# Reading a Mixed Greasy and Charged Helical Surface, One Mutation at a Time

How does an antibody hold a surface where oily side chains sit among charges of both signs? The target here is an XRE family transcriptional regulator from Chitinophagaceae, a family known for binding DNA.

Target: MNKEKRQKLIKQMIDKGDITLFKEIFDFYDITPVILHLKTNHATLTSHINNPSRLRMGKIISIADYFGVDDFKMITIVYNQIQAERKSKRRK

Starting antibody, heavy (H:) and light (L:) variable domains: VH: QVQLLESGGGLVQPGRSLRLSCAASGFTLSDYAMHWVRQPPGKGLEWVSGSNSDGSLTVYADSVKGRFTISRDSAKNSLHLQMNSLRVEDTALYYCAKSKLKNLNPYRITGLFAIWGQGTMVTVSS VL: AIRMTQSPSSLSASVGDRVTITCRASQSIDLWLNWYQQKPGKAPNLLIYAADFLQSGVPSRFSGSGSGTDFTLTISSLQPEDFATYYCQQSDETPYTFGGGTKVEIK

This is the structural model for those sequences.
Amino acid sequence: MNKEKRQKLIKQMIDKGDITLFKEIFDFYDITPVILHLKTNHATLTSHINNPSRLRMGKIISIADYFGVDDFKMITIVYNQIQAERKSKRRK
Amino acid sequence: QVQLLESGGGLVQPGRSLRLSCAASGFTLSDYAMHWVRQPPGKGLEWVSGSNSDGSLTVYADSVKGRFTISRDSAKNSLHLQMNSLRVEDTALYYCAKSKLKNLNPYRITGLFAIWGQGTMVTVSS
Amino acid sequence: AIRMTQSPSSLSASVGDRVTITCRASQSIDLWLNWYQQKPGKAPNLLIYAADFLQSGVPSRFSGSGSGTDFTLTISSLQPEDFATYYCQQSDETPYTFGGGTKVEIK
Repeated sequence: MNKEKRQKLIKQMIDKGDITLFKEIFDFYDITPVILHLKTNHATLTSHINNPSRLRMGKIISIADYFGVDDFKMITIVYNQIQAERKSKRRK
Repeated sequence: QVQLLESGGGLVQPGRSLRLSCAASGFTLSDYAMHWVRQPPGKGLEWVSGSNSDGSLTVYADSVKGRFTISRDSAKNSLHLQMNSLRVEDTALYYCAKSKLKNLNPYRITGLFAIWGQGTMVTVSS
Repeated sequence: AIRMTQSPSSLSASVGDRVTITCRASQSIDLWLNWYQQKPGKAPNLLIYAADFLQSGVPSRFSGSGSGTDFTLTISSLQPEDFATYYCQQSDETPYTFGGGTKVEIK
């Protein structure tokens, strides 16, 4: 599967509502092209994938542009994960 | 450890009922679509039923529609399958399966079976 | 319902062989084809999803390809632990359906 086909897959899954958490994108997409697009490194992006509360709005919008996804949908997916992790912390 | 443990199988006569249970541990059941998949002895896999994360949407294979009911018990973190009007062809090992995605959208039931239980055997025989 | 036709139904192979298993859908399922491995007496394990993604922990000798209606699972160099039954499954639409299985046996 080539890069463009995989980007389209991610867009379709987000548009259909199958992906609702930021980290789930990376179950279906390689991290390396996103690292290159954001001009960052593997350790930093992996950290944000696991705990996206440190993602700046500009980076979220850049990721949305990369996948061709509406900015608001991408922000919601990031927010959903932040909220899920906050609920997990409270249960502990 | 994410684990699924099925129970409630047994030997029953045609026309009788059974209720299967699937106890989930290591994750919150209400965060995932859940499924029942069966395998007759020596044969292939057959999807039986699925439920979205909150149980508001359920789907069934044609062979079991109107006879089987999938349900959840959030307090016990368990999935259930009520099987009524059992037939000989329902004889199978019944697996509980968890979807891969933590899906918050109630209108979607994803069919990607990432984690399976060990199964519980149902035998329908005169 | 989408019919999944899997071929061959069984094959015999030696350790080190390249093994190819095919799966055909009765209508386009885009990329929504998954592969499972099942050893005797065990539950199935997810091997490949979305046609060509390896599930975590699956060895790189396993690969998937295809889109639309025709899909392939390849084992590049068969190992003793790979003797099992393999199932394809479409996750495009309910009812979700499996292929008939391919039993890979020791030659």

Residues are numbered sequentially along each chain. At the site, the target offers hydrophobic L9, M13, L21 and F28, basic K5, R6, K16 and R91, and acidic D18, E24 and D27. A binder must cover the first group while answering the charges of the others. In the starting model, CDR-H3 of the heavy chain and CDR-L1 and CDR-L2 of the light chain do most of this work.

No antibody here has been made or tested: structures and binding effects alike are computed. Each variant is compared with the parent sequence, meaning the best design so far.

## 1. L:Y49F

L:Y49, a light-chain framework residue, packs against target D27 and F28, and its side chain hydrogen-bonds to the backbone of D27. What happens if the ring stays but the hydroxyl goes?

Result: The variant ranks lower, and the parent sequence stands. L:F49 still packs on F28 but loses D27. The likely reason is the missing hydroxyl, since phenylalanine's side chain cannot hydrogen-bond in its place. Some neighboring contacts shift too.

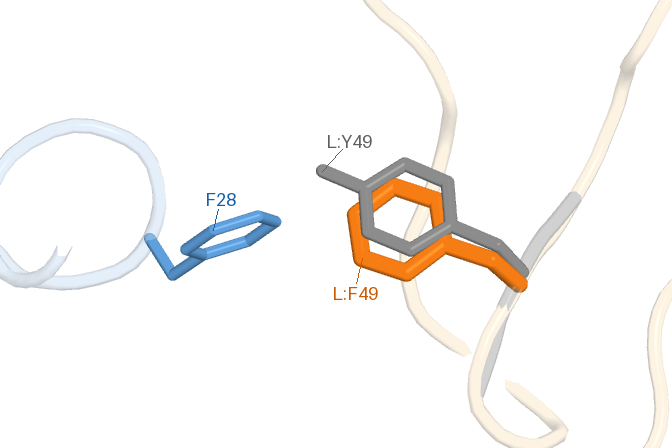
L:Y49F near target F28, with the old side chain gray, the new one orange and the target blue; the old binder is laid onto the new pose. In every panel, a dashed line is a polar contact in that particular model; the text goes by what most predictions agree on, which may be fewer bonds.

## 2. H:L101F

H:L101, in CDR-H3, packs on target D18, E24 and F28. Would a larger, aromatic side chain serve better here?

Result: Predicted affinity falls sharply, so leucine stays. The model gives no trustworthy placement for H:F101, so its contacts cannot be read. Perhaps the bulkier ring is poorly accommodated.

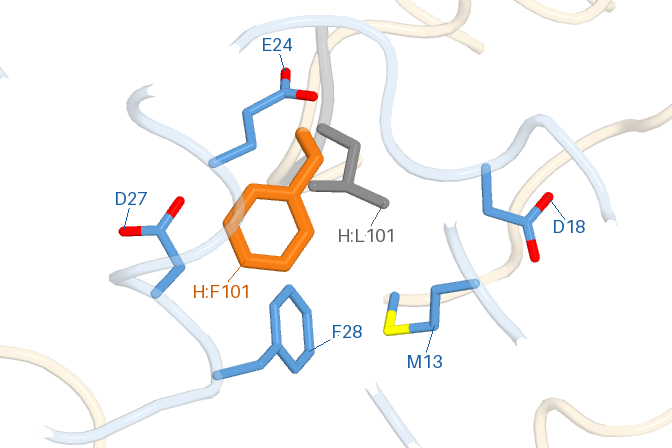
H:L101F laid onto the earlier design's pose, with target M13, D18, E24, D27 and F28.

## 3. L:D52V

L:D52, in CDR-L2, forms a salt bridge with target R6, and its side chain hydrogen-bonds to the backbone of M1, which it also packs against. Can a small hydrophobic residue replace it?

Result: The mutation is predicted to diminish binding and is not kept. The variant's pose is too uncertain to list new contacts, but valine has no charge to offer R6, which probably accounts for the drop.

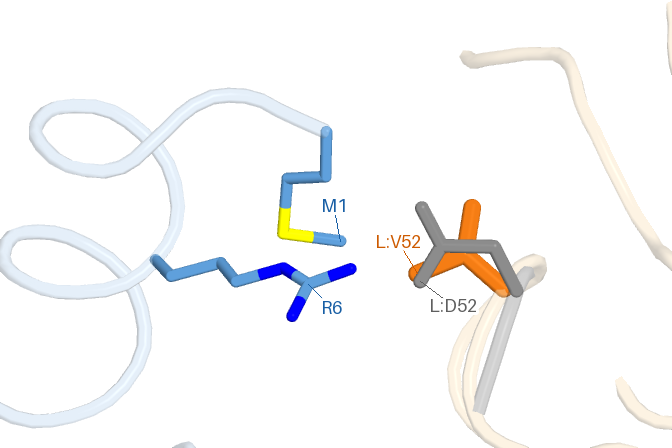
L:D52V laid onto the earlier design's pose, with target M1 and R6.

## 4. H:L101N

Back at H:L101, which packs on target D18, E24 and F28: does a polar side chain suit a spot bordered by two acids and a phenylalanine?

Result: This variant ranks lower than the parent sequence, which is unchanged. H:N101 keeps E24 and F28 but gives up D18, and neighboring H:K102 no longer packs on L21. Asparagine's polarity is probably a poor match for F28.

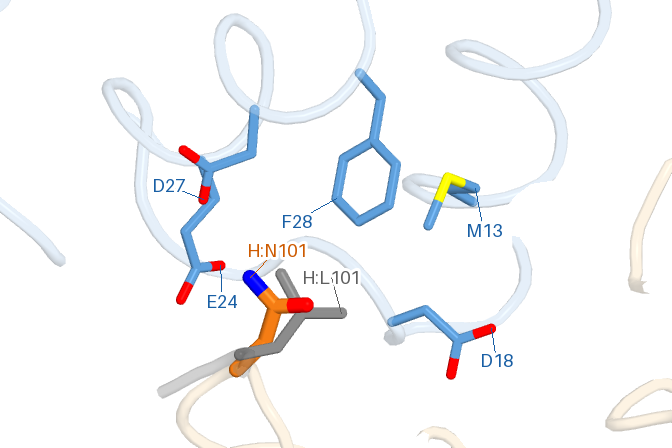
H:L101N with target M13, D18, E24, D27 and F28.

## 5. H:L101M

Methionine is hydrophobic like leucine, but longer and unbranched. Can it take over leucine's packing on D18, E24 and F28?

Result: Binding is predicted to weaken, and leucine remains. No dependable pose emerges for H:M101, so the contacts do not explain the result. Hydrophobic character alone, it seems, is not enough here.

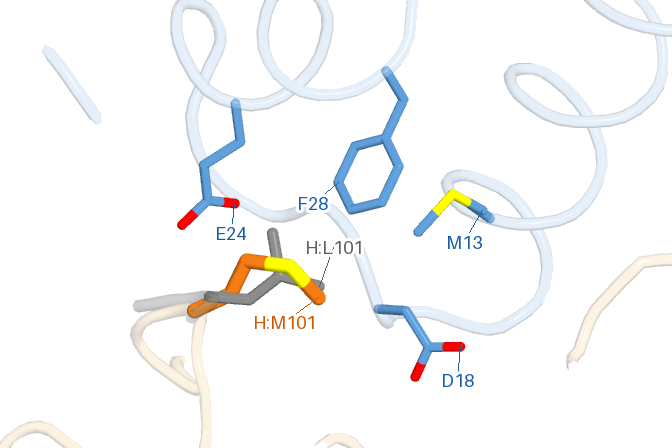
H:L101M with target M13, D18, E24 and F28.

## 6. H:L101R

With target D18 and E24 both touching H:L101, a positive charge looks tempting. Does arginine profit from those acids, or does losing leucine's contact with F28 matter more?

Result: The variant ranks far lower and is set aside. Its placement is unreliable, so no salt bridge can be claimed. A plausible cost is setting a charged group where leucine had packed against F28.

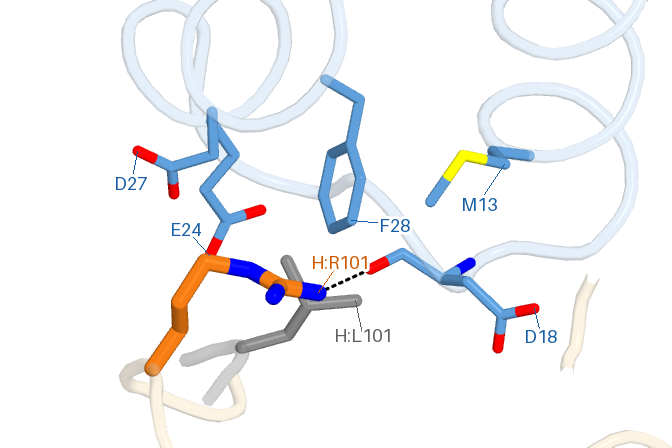
H:L101R with target M13, D18, E24, D27 and F28.

## 7. L:F53I

L:F53, in CDR-L2, packs on target R6, F28 and Y29. What if this aromatic ring becomes a smaller, branched aliphatic chain?

Result: The mutation is predicted to boost binding, and L:I53 joins the parent sequence. It packs on F28 alone, so a count of neighbors would not have foretold the gain. The contacts leave it unexplained, though isoleucine does keep a hydrophobic side chain against F28.

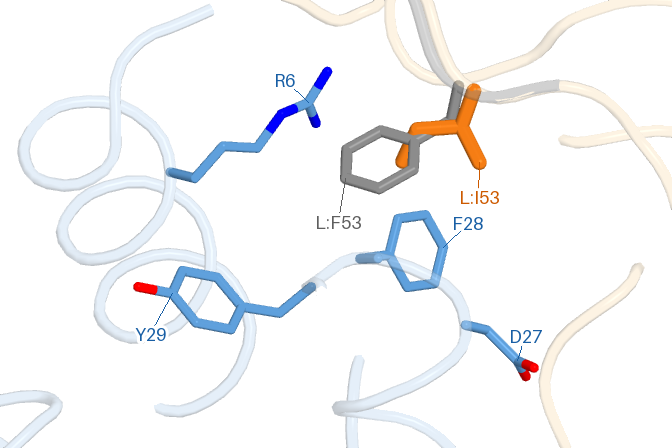
L:F53I with target R6, D27, F28 and Y29.

## 8. L:Y49L

In the new parent sequence, L:Y49 still packs on target D27 and F28 and hydrogen-bonds through its side chain to D27's backbone. Can leucine, hydrophobic but not aromatic, stand in?

Result: Predicted affinity falls, and tyrosine stays. L:L49 touches only F28, while nearby L:A50 loses its own packing there. As with phenylalanine, the replacement has no hydroxyl to keep the hydrogen bond, the likeliest common cause.

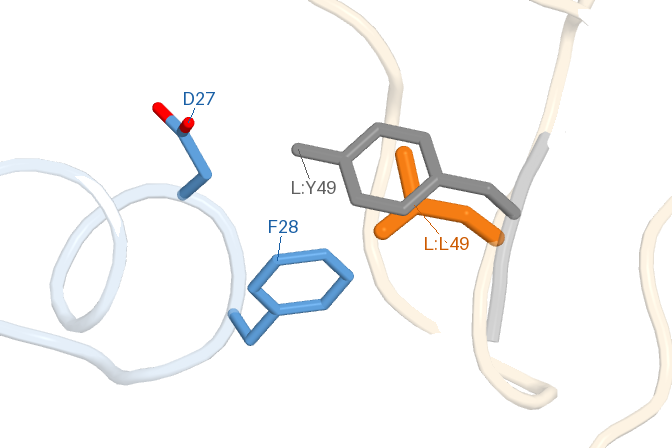
L:Y49L with target D27 and F28.

## 9. H:K102F

H:K102, in CDR-H3, packs on target L21, while its backbone hydrogen-bonds to E24. Does the side chain do better as a charged lysine or as an aromatic ring?

Result: The variant ranks higher, and H:F102 is carried forward. It still packs on L21, and its backbone now hydrogen-bonds to both T20 and E24. Elsewhere, H:N105 gains a side-chain hydrogen bond to the backbone of K16. An uncharged ring is probably a better partner for L21 than lysine.

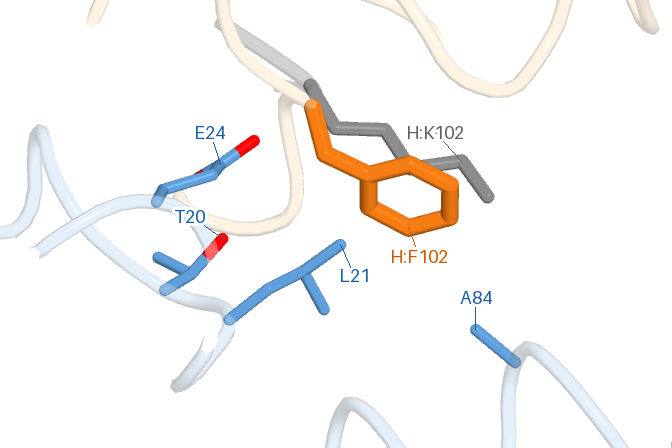
H:K102F with target T20, L21, E24 and A84.

## 10. L:D92Y

L:D92, in CDR-L3, makes no steady contact with the target in this parent sequence. Can a large aromatic side chain find something to hold?

Result: The variant ranks about level with its parent, and aspartate stays. L:Y92 only grazes K16. With little contact before or after, a flat outcome is unsurprising.

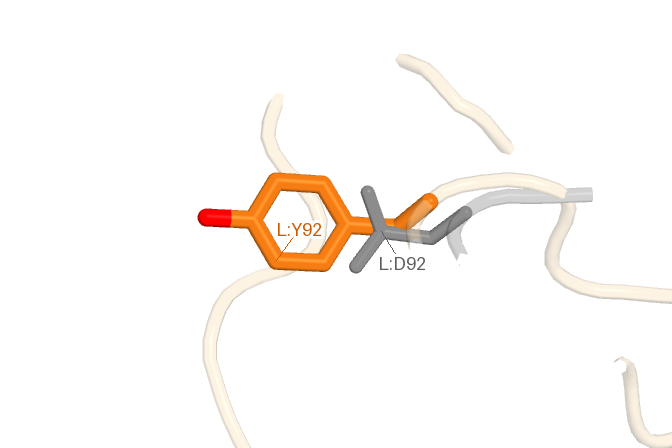
L:D92Y, with no target residue close enough to be drawn.

## 11. H:L101A

H:L101 keeps its packing on target D18, E24 and F28 in the updated parent sequence. How much of that side chain is needed?

Result: Trimming it to alanine is predicted to diminish binding severely, and leucine is retained. The new pose is not firm enough to read, but alanine has much less hydrophobic surface to offer, which likely hurts.

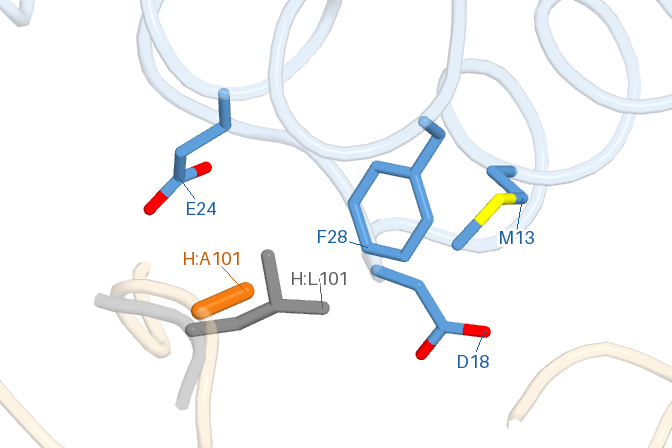
H:L101A with target M13, D18, E24 and F28.

## 12. H:L101I

Isoleucine has the same atoms as leucine, branched differently. Does so subtle a swap matter against D18, E24 and F28?

Result: Predicted affinity drops by a large margin, so the parent sequence holds. H:I101 keeps D18 and F28 but loses E24. H:L104 gains a backbone hydrogen bond to T20, yet contacts by H:N105, L:A50 and L:S67 disappear. Side-chain shape, not just oiliness, seems to count.

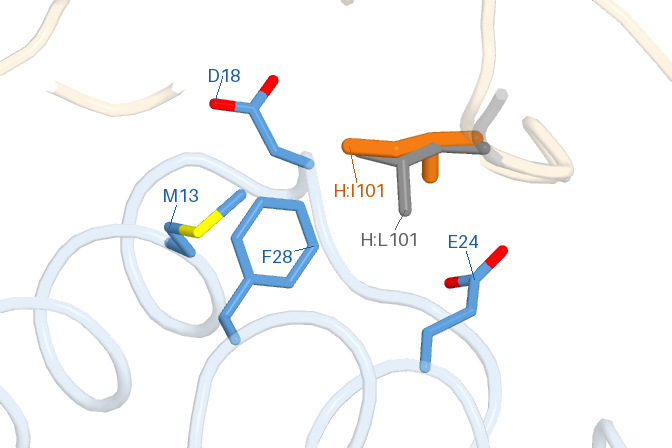
H:L101I with target M13, D18, E24 and F28.

## 13. H:N105I

H:N105, in CDR-H3, packs on target G17, and its side chain hydrogen-bonds to the backbone of K16. Would a hydrophobic residue make more of this loop?

Result: The variant ranks far lower, and asparagine stays. H:I105 packs on G17 and T20, but the bond to K16 is gone. Isoleucine's side chain cannot hydrogen-bond, and the extra packing apparently does not compensate.

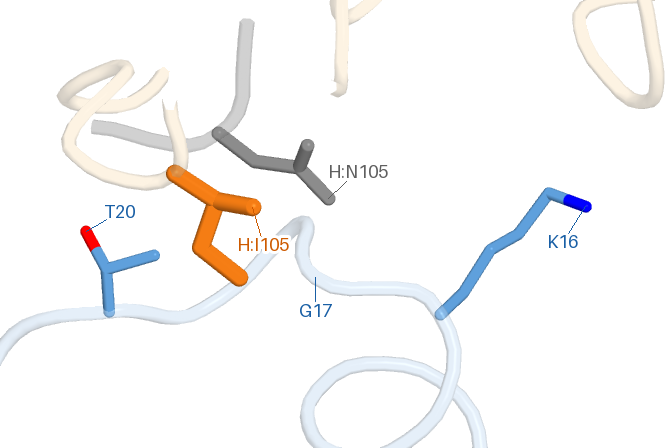
H:N105I with target K16, G17 and T20.

## 14. L:Y49L

The same mutation returns, now alongside H:F102. L:Y49 again packs on target D27 and F28 and hydrogen-bonds to D27's backbone. Does the changed background alter the answer?

Result: No, the variant is again predicted to bind less well, and tyrosine stays. L:L49 packs on F28 only. Losing the hydroxyl remains the simplest explanation in both backgrounds.

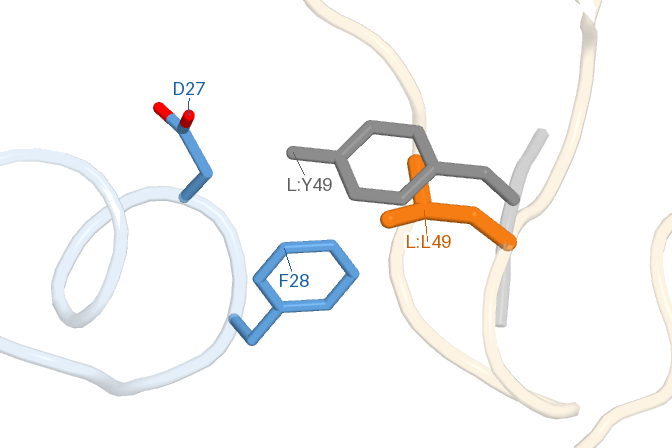
L:Y49L in the later parent sequence, with target D27 and F28.

## 15. H:F102L

H:F102 packs on target L21, with backbone hydrogen bonds to T20 and E24. Is any hydrophobic side chain good enough, or does the ring matter?

Result: Leucine sends predicted affinity down steeply, and phenylalanine is kept. H:L102 still packs on L21 but loses the backbone bond to T20. H:N105 loses its contacts with K16 and G17, and H:L112 leaves F28. New salt bridges, from H:D31 to K87 and L:D92 to K16, do not rescue the ranking. Leucine's smaller, non-aromatic side chain may support this loop less well.

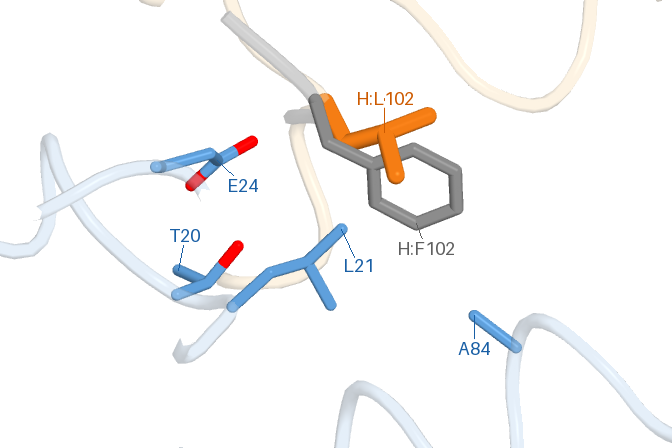
H:F102L with target T20, L21, E24 and A84.

## 16. L:L31S

L:L31, in CDR-L1, packs on target M1, R6 and L9. What does a small polar residue do at this edge?

Result: The ranking hardly moves, and leucine remains in the parent sequence. L:S31 makes only slight contact with K5 and L9, while H:R108 loses packing on K16 and L:I53 on R6. These losses would suggest a penalty, so the contacts do not explain the neutral outcome.

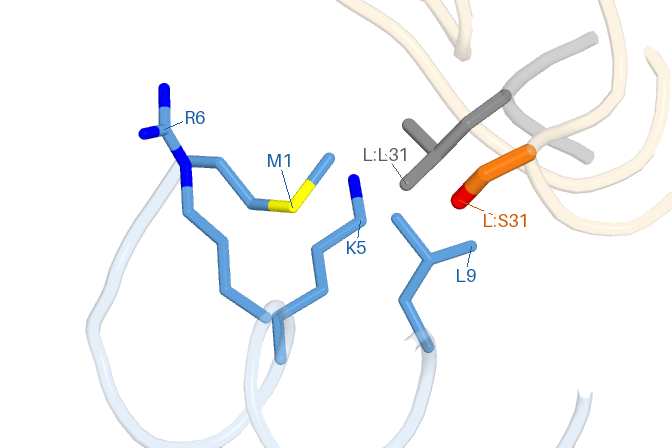
L:L31S with target M1, K5, R6 and L9.

## 17. L:W32F

L:W32, also in CDR-L1, packs on target L9, M13 and F28. Is its large ring system worth keeping, or can a smaller aromatic do the job?

Result: The variant ranks higher, and L:F32 enters the parent sequence. It packs on L9 and M13 but not F28. L:D30 gains a side-chain or backbone-unspecified hydrogen bond to Q12, and L:D92 a salt bridge with K16, while H:N105 loses its bond to K16's backbone. The new polar contacts may outweigh the losses.

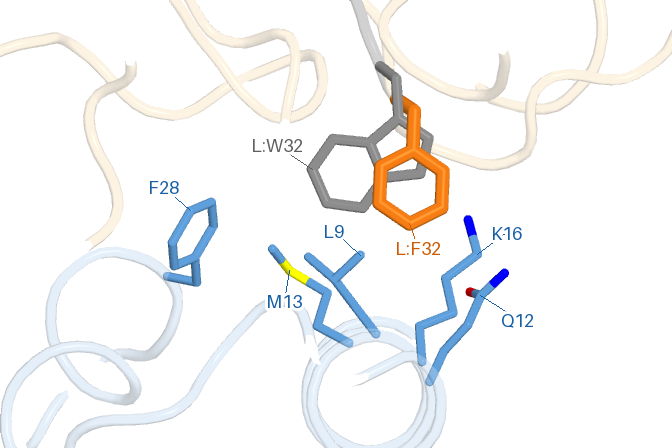
L:W32F with target L9, Q12, M13, K16 and F28.

## What this target wants from a binder

The best design combines L:F53I/H:K102F/L:W32F and is predicted to rank far above the start.

Final design: VH: QVQLLESGGGLVQPGRSLRLSCAASGFTLSDYAMHWVRQPPGKGLEWVSGSNSDGSLTVYADSVKGRFTISRDSAKNSLHLQMNSLRVEDTALYYCAKSKLFNLNPYRITGLFAIWGQGTMVTVSS VL: AIRMTQSPSSLSASVGDRVTITCRASQSIDLFLNWYQQKPGKAPNLLIYAADILQSGVPSRFSGSGSGTDFTLTISSLQPEDFATYYCQQSDETPYTFGGGTKVEIK

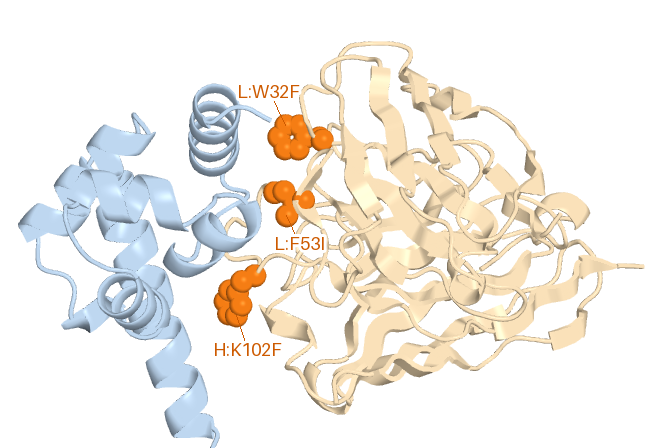
The whole final complex, target pale blue and binder pale orange, with the side chains that differ from the start as orange spheres.

The predictions favor a hydrophobic core with precise polar contacts around it. H:101 is the most exacting position: leucine packs on D18, E24 and F28, and all six replacements, whether larger, smaller, polar, charged or merely reshaped, rank lower. At H:102, beside L21, phenylalanine is favored over both lysine and leucine, so an aromatic ring is the safer choice.

Light-chain position 49 favors tyrosine, which can both pack on F28 and hydrogen-bond to D27's backbone; phenylalanine and leucine manage only the packing. L:52 favors an acid facing R6, though only valine has been tried against it. H:105 favors asparagine over isoleucine, but its bond to K16 is absent from the final model, so that bond cannot be the whole story.

Smaller hydrophobic residues are favored at two light-chain positions: isoleucine over phenylalanine at L:53, and phenylalanine over tryptophan at L:32. L:31 and L:92 look tolerant in the single swaps tried, although L:D92 pairs with K16 in the final model, and its replacement has not been retested there.

What to avoid, then, is adding bulk, charge or grease on general principle: the predictions reward side chains matched to their particular neighbors.